Client: The target is an ArsR family transcriptional regulator from Gammaproteobacteria.

Target sequence: MKNAKQSRCVIGIKGQSPDPDFPVDIWFDSLKSVANVLSKENQQLLKVIAEQQPQSVTELATLTGRAVSNVSRTLKTLDGLGIVRLVSSDYANTKKIELEYQKFLVLV

Starting binder sequence: DEEFDEEDFEEDEEPEDEDALFEDIIRLESYIRYLLRKYRRGELSEKGKRLLRRLRRRYRRRARRLARYLEELGVEYAYSEELLEQ

This is the structural model for those sequences.
């Protein structure tokens, strides 16, 4: 079930004490990991997914001006974290991209 | 009453990078929570109370620096209000 708090992803960094007022959706290993995943470039990628609803990884790469291999690698990372979902289709050789989160809150 | 090794916290040295900054914040948070527990039970000496105030001030400076980094990254953040209260 999606985060009831307006689809905002609460990010914790391992080593922090859990805060019952801010339940963590995704735990990252380090601040560097957060910065790498939530780079400006990747935040733009998520915005494009939300606003233009690309039908394929190739279309998303075109819309963002990024190499397909780069976008594909990034999407696999985001899928593994639960930020997006890559859904295979029986009808096509393409994967659908579903957005789980667009906004993030990092606990400090 | 000063049971902890103060050498870890006597110098206010600036962390070199963002991961070191975060590690310092985590360490400060843990120690401050411990001192706050003693304070609430009436078990903290006057020296301990001064250390607690000093460490909370240091934590706030470190937290503000981290917040600036996150703002430059374009990511929202939230503080632990317990550690920021005076």
């Amino acid at each position: 079930m999606k985060n009831a708090k307006q689809s905002r992803c609460v990010i914790g960094i391992k080593g922090q004490s859990p805060d019952p007022d801010f339940p963590v959706d995704i735990w990252f290993d380090s601040l560097k990991s957060v910065a790498n995943v939530l780079s400006k470039e990747n935040q733009q990628l998520l915005k494009v997914i939300a606003e233009q609803q690309p039908q394929s990884v190739t279309e998303l790469a075109t819309l963002t001006g990024r190499a397909v291999s780069n976008v594909s690698r990034t999407l696999k990372t985001l899928d593994g974290l639960g930020i997006v979902r890559l859904v295979s289709s029986d009808y096509a050789n393409t994967k659908k991209i579903e957005l789980e989160y667009q906004k993030f809150l990092v606990l400090v | 009453d000063e049971e902890f090794d103060e050498e870890d916290f006597e110098e206010d040295e600036e962390p070199e990078d963002e991961d070191a900054l975060f590690e310092d914040i985590i360490r400060l948070e843990s120690y401050i929570r411990y001192l706050l527990r003693k304070y609430r039970r009436g078990e903290l000496s006057e020296k301990g109370k001064r250390l607690l105030r000093r460490l909370r001030r240091r934590y706030r400076r470190r937290a503000r620096r981290l917040a600036r980094y996150l703002e430059e990254l374009g990511v929202e953040y939230a503080y632990s209000e317990e550690l920021l209260e005076q």

Consultant: The structures and the binding outcomes drawn from them are all computed, not measured.

Client: What happens on changing the binder's leucine 73 to glutamine?

Consultant: The variant ranks worse than the starting design, which remains the reference, meaning the best design so far. Leu73, in the binder's second helix, rests against target Ala35 and hydrogen-bonds through its backbone to target Gln43. With glutamine, no reliable binding arrangement emerges. A polar amide probably suits Ala35 less well than a hydrophobic side chain does.

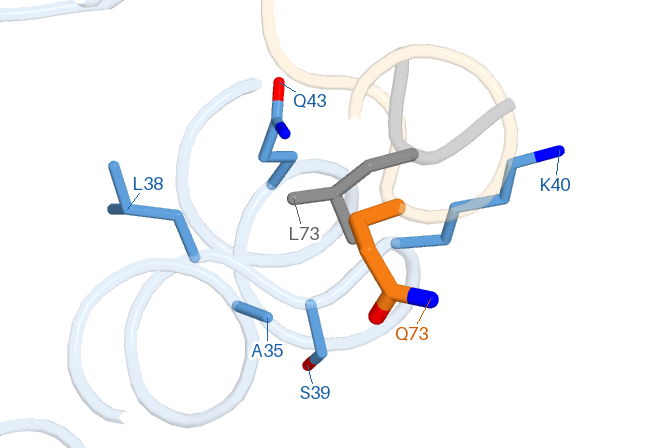
Leucine 73 to glutamine is shown with the old side chain gray, the new one orange, and target residues, including Ala35, Leu38 and Gln43, blue. Only one of the repeated predictions is pictured each time, with dashes for its possible hydrogen bonds; the text counts only contacts that most of the models share.

Client: And its neighbour, glutamate 72 to lysine?

Consultant: Predicted affinity is about the same. Both side chains only graze target Lys40, which may be why reversing the charge matters so little.

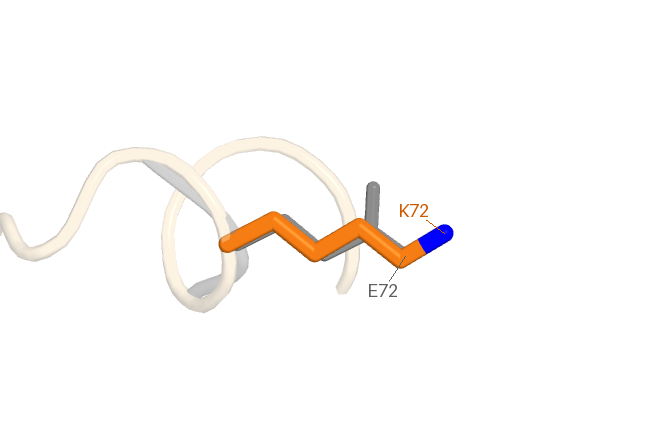
Glutamate 72 to lysine has no target residue near enough to draw.

Client: What about tyrosine 77 to tryptophan?

Consultant: It ranks level with the reference. Tyr77, in the loop after the binder's second helix, lies against target Val108. The larger ring also reaches target Val106, and the binder shifts its placement, but the added contact brings no net gain.

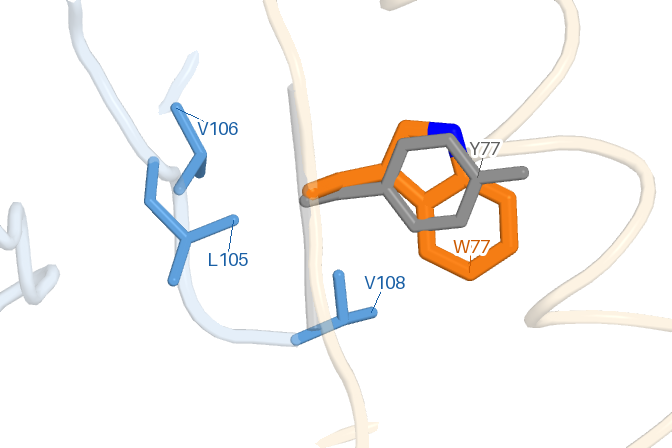
Tyrosine 77 to tryptophan appears beside target Leu105, Val106 and Val108.

Client: How does glutamate 76 to isoleucine fare?

Consultant: This replacement is predicted to impair binding. Glu76, in the same loop, makes a backbone-to-backbone hydrogen bond with Val106 in a target strand, whereas the variant cannot be placed with confidence. Isoleucine has the same backbone groups, so that bond alone does not explain the loss.

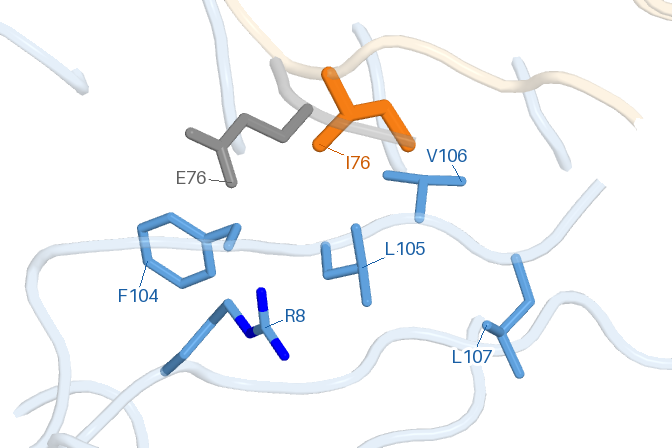
Glutamate 76 to isoleucine is overlaid on the earlier design's pose, near target Arg8, Leu105 and Val106.

Client: What does tyrosine 59 to phenylalanine do?

Consultant: The modelled interaction is essentially unchanged. Tyr59, in the binder's second helix, just brushes target Val108, and phenylalanine keeps no consistent contact. The hydroxyl appears dispensable.

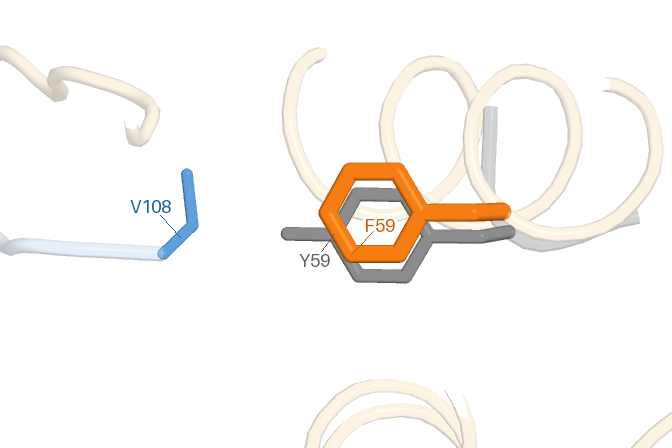
Tyrosine 59 to phenylalanine is shown with target Val108.

Client: And valine 75 to leucine?

Consultant: Predicted affinity rises sharply, and this variant becomes the reference. In the binder's loop, Val75 sits against a hydrophobic patch formed by target Leu38, Phe104 and Val106. Leucine keeps the contacts with Leu38 and Val106 but drops Phe104, so the gain does not come from touching more residues. It is longer and branches farther from the backbone, which may let it fit the patch more snugly or ease the loop's conformation.

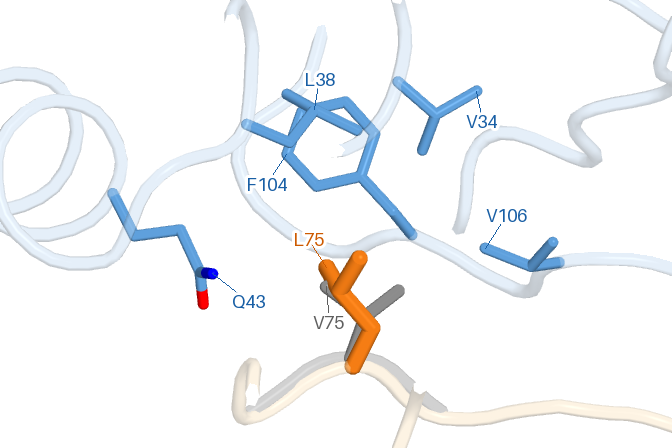
Valine 75 to leucine is drawn among target Val34, Leu38, Gln43, Phe104 and Val106.

Client: What comes of tyrosine 34 to glutamate?

Consultant: It ranks about the same as the new reference and is not kept. Neither residue at this position in the binder's first helix holds a lasting contact with the target. Elsewhere, binder Tyr69 picks up a contact with target Ala35, without evident benefit.

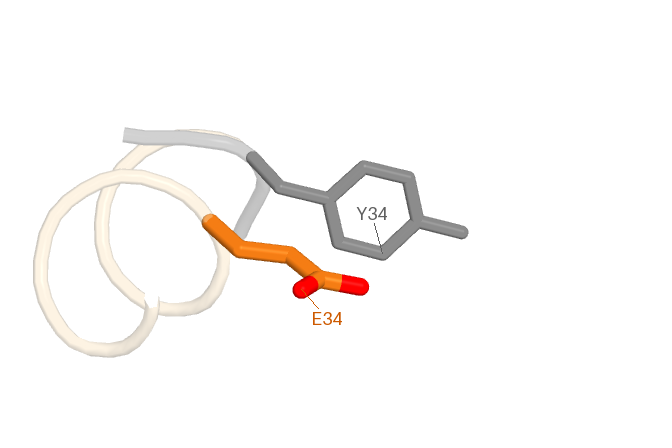
Tyrosine 34 to glutamate is shown with no target residue in drawing range.

Client: How about aspartate 19 to glutamate?

Consultant: The modelled interaction gets stronger, so Glu19 joins Leu75 in the reference. From the binder's first helix, either acid hydrogen-bonds to the backbone of target Lys32. The variant also gains a hydrogen bond between binder Glu29 and target Ser17. Glutamate's extra methylene may let the helix settle more favorably while preserving the original bond.

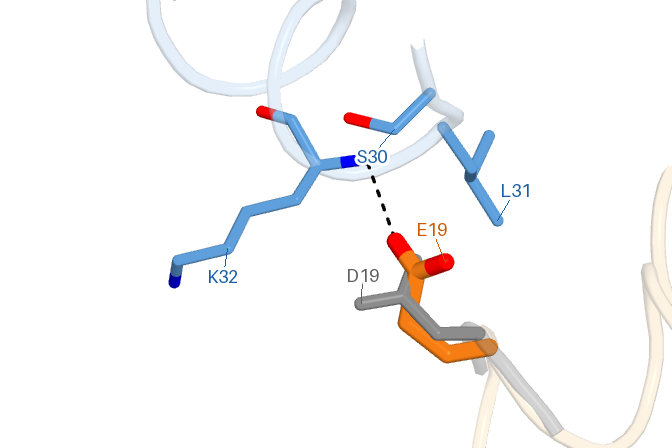
Aspartate 19 to glutamate appears with target Ser30, Leu31 and Lys32.

Client: What is the result for leucine 73 to phenylalanine?

Consultant: Predicted affinity falls steeply. Phenylalanine retains both the contact with target Ala35 and the backbone hydrogen bond to target Gln43, so the contacts alone do not account for it. Taken with the glutamine variant, this suggests a site that needs leucine's shape as well as its hydrophobicity, and accommodates a rigid ring poorly.

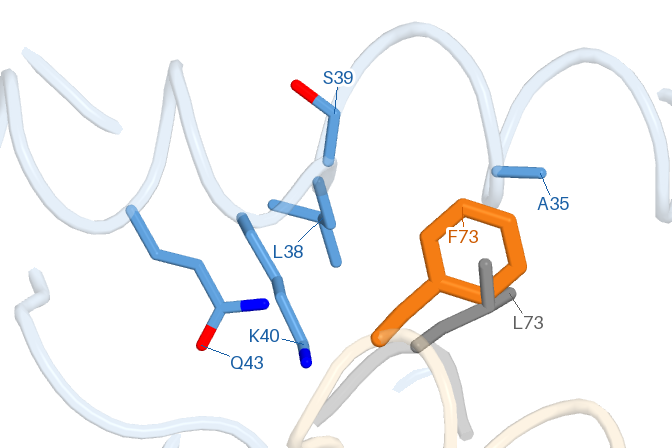
Leucine 73 to phenylalanine is drawn near target Ala35, Leu38 and Gln43.

Client: What does glutamate 76 to isoleucine do in the current reference?

Consultant: It ranks far worse. Here binder Glu76 forms a salt bridge with target Arg8, besides its backbone bond to target Val106. Isoleucine keeps the backbone bond but cannot pair with the charge, and the binder shifts. Binder Ile26 loses contact with target Gln16, binder Glu29 with target Ser17, and binder Ala78 with target Phe22. The acid may help position the whole binder, although isoleucine also fares poorly in the starting design, where that bridge is not seen.

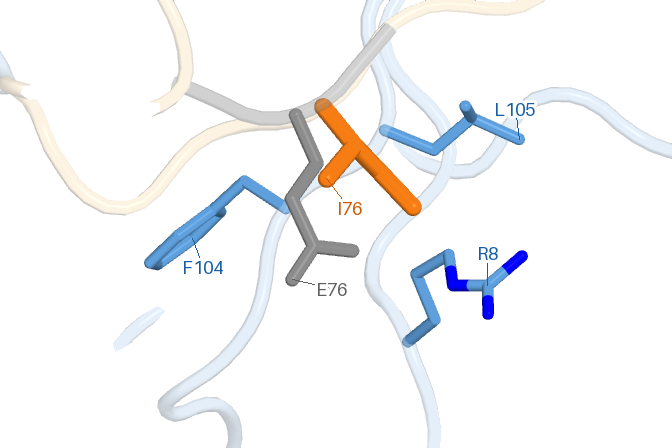
Glutamate 76 to isoleucine is shown beside target Arg8, Phe104 and Leu105.

Client: And glutamate 72 to arginine?

Consultant: Predicted affinity holds steady. In this reference, binder Glu72 makes a backbone hydrogen bond to target Lys40, while arginine only skims that residue. The bond seems to contribute little.

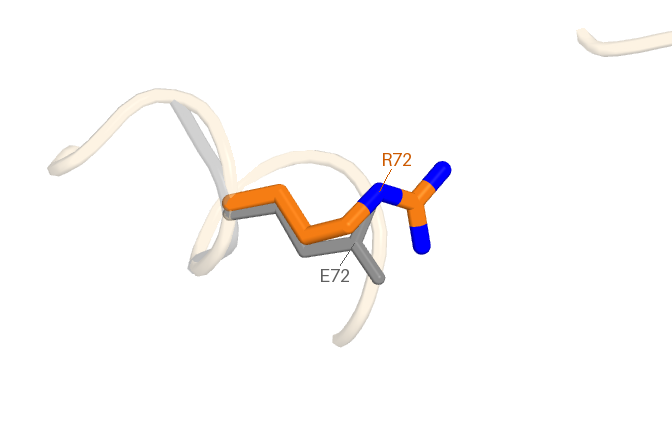
Glutamate 72 to arginine appears without any target residue close enough to show.

Client: What about glutamate 72 to lysine in this background?

Consultant: The ranking hardly moves. Lysine likewise trades the backbone bond for a glancing contact with target Lys40. Like charges might be expected to repel, but these flexible side chains can probably stay apart.

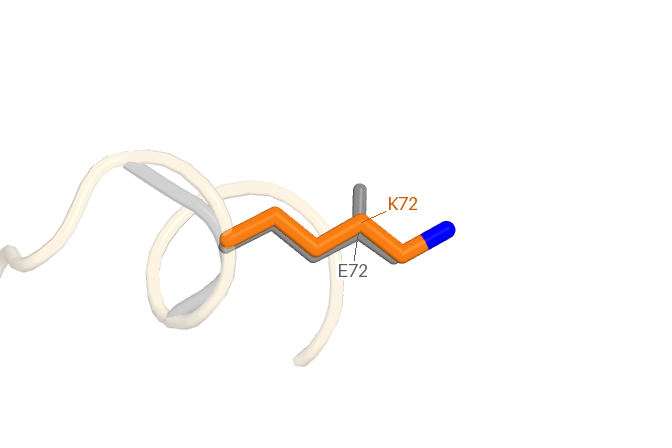
Glutamate 72 to lysine is pictured with no target residue near enough to include.

Client: How does leucine 84 to methionine turn out?

Consultant: It is predicted to improve binding, and Met84 is carried forward in the reference. The position lies in the loop near the binder's C-terminus, where neither side chain touches the target consistently. The contacts do not explain this gain.

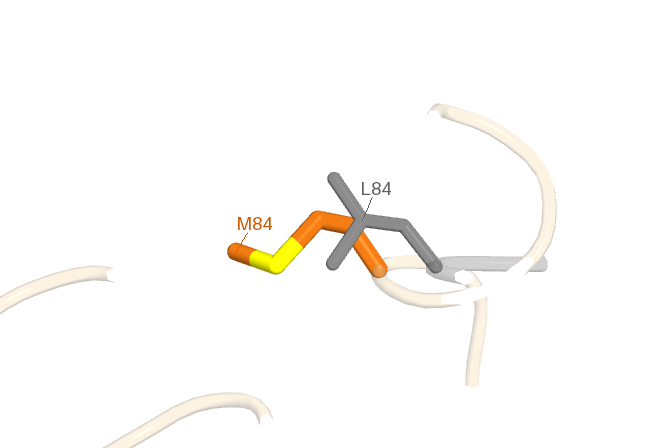
Leucine 84 to methionine has no target residue within drawing distance.

Client: What follows from leucine 70 to arginine?

Consultant: The modelled interaction gets much weaker. Leu70, in the binder's second helix, presses against target Val106, and with arginine there is no dependable bound arrangement. The likely cost is pushing a long, charged side chain onto a hydrophobic surface that binder Leu75 also uses.

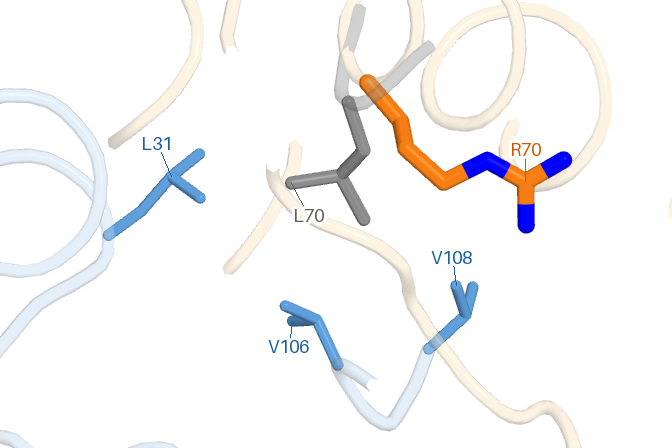
Leucine 70 to arginine is superimposed on the earlier design's pose, with target Leu31, Val106 and Val108.

Client: With Met84 in the binder, what does glutamate 72 to arginine do?

Consultant: It again ranks about the same. The backbone bond to target Lys40 gives way to a marginal contact, as before, and the reference keeps Glu72.

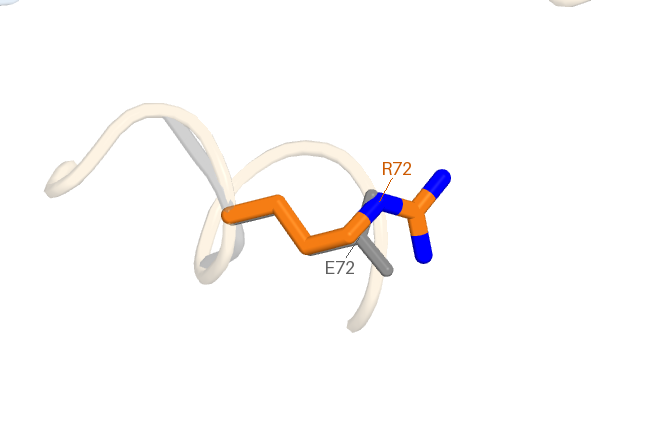
Glutamate 72 to arginine is shown with the target too distant to draw.

Client: And tyrosine 77 to phenylalanine?

Consultant: There is no appreciable change in predicted affinity. Either ring lies against target Val108, suggesting that this loop contact does not need the hydroxyl.

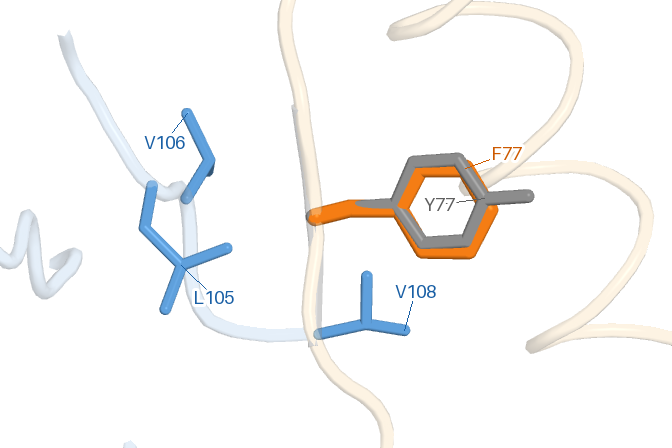
Tyrosine 77 to phenylalanine is drawn with target Leu105, Val106 and Val108.

Client: What happens with leucine 66 to tyrosine?

Consultant: The variant ranks alongside the reference. From the binder's second helix, both residues contact target Leu31 and Val108. There appears to be room for a ring here, unlike at binder position 73, but no reward for it, so leucine stays.

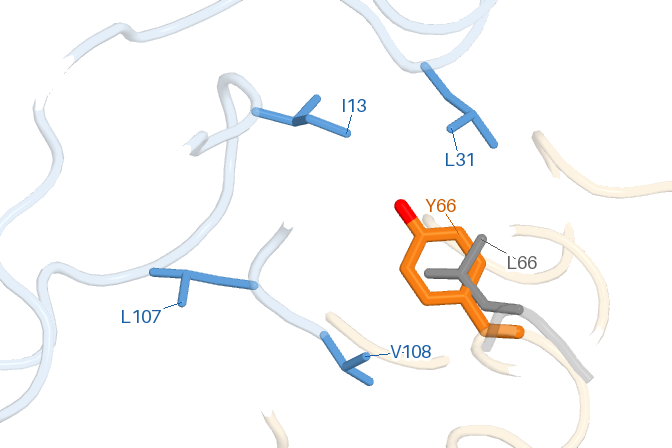
Leucine 66 to tyrosine appears among target Ile13, Leu31, Leu107 and Val108.

Client: How about glutamate 72 to aspartate?

Consultant: The modelled interaction is about as strong as before. The shorter acid preserves the backbone hydrogen bond to target Lys40. Since variants that keep or lose this bond rank alike, neither it nor the charge seems decisive.

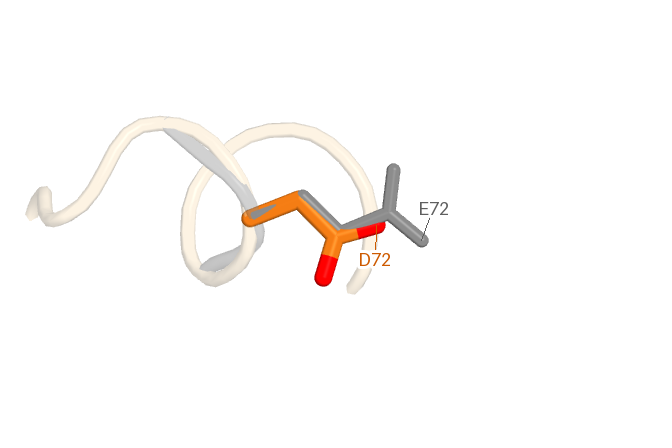
Glutamate 72 to aspartate has no target residue close enough to appear.

Client: What about tyrosine 77 to histidine?

Consultant: Predicted affinity stays about level, and the reference is unchanged. Histidine's smaller, more polar ring still meets target Val108, as tyrosine does, so this contact seems undemanding about the kind of ring.

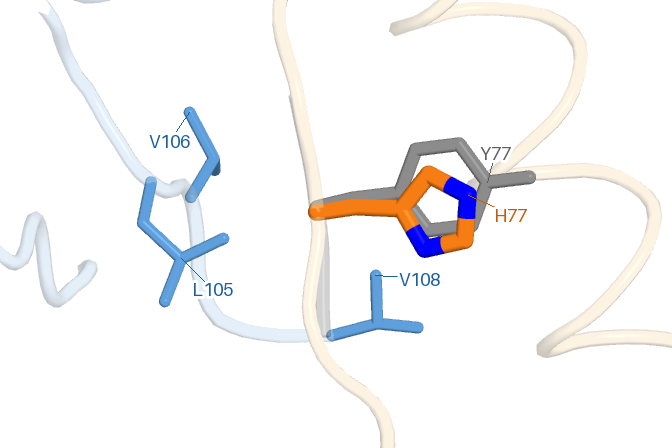
Tyrosine 77 to histidine is shown next to target Leu105, Val106 and Val108.

Client: Which design ranks best overall?

Consultant: It combines valine 75 to leucine, aspartate 19 to glutamate and leucine 84 to methionine. Its predicted affinity is far higher than the starting design's, and its interface is modelled with confidence.

Final binder sequence: DEEFDEEDFEEDEEPEDEEALFEDIIRLESYIRYLLRKYRRGELSEKGKRLLRRLRRRYRRRARRLARYLEELGLEYAYSEELMEQ

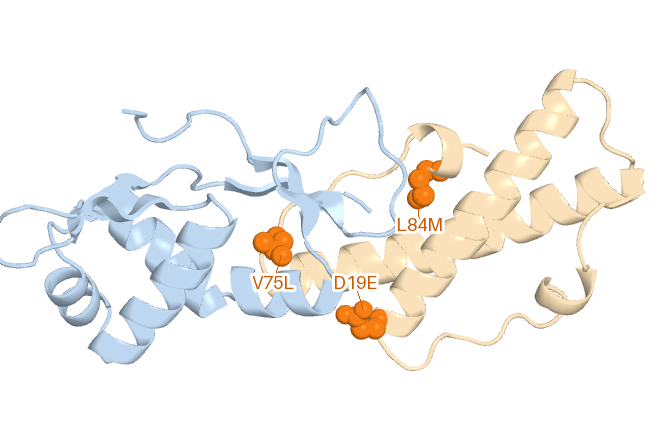
The whole final complex shows the target in pale blue and the binder in pale orange, with side chains that differ from the start as orange spheres.

Client: What does this target want from a binder?

Consultant: The predictions favor well-fitted aliphatic side chains at the hydrophobic centre of the interface: binder Leu70 on target Val106, binder Leu73 on target Ala35, and binder Leu75 on target Leu38 and Val106. Alongside them, the binder's loop pairs with the target backbone, Glu76 bonding to target Val106 and Ala78 to target Val106 and Val108. Glutamate is favored at binder position 76, where it can pair with target Arg8, and at 19, where it reaches the backbone of target Lys32. Methionine is preferred to leucine at 84, for unclear reasons.

Binder Phe22 and Ile26 cover the region of target Ile13, Gly15 and Gln16, while binder Tyr69 and Tyr79 meet target Leu31 and Val108 respectively, though no variant tests them. Binder positions 34, 59, 66, 72 and 77 tolerate the replacements tried without gaining from them. The predictions argue against arginine at 70, a polar amide or bulky ring at 73, and isoleucine in place of the acid at 76.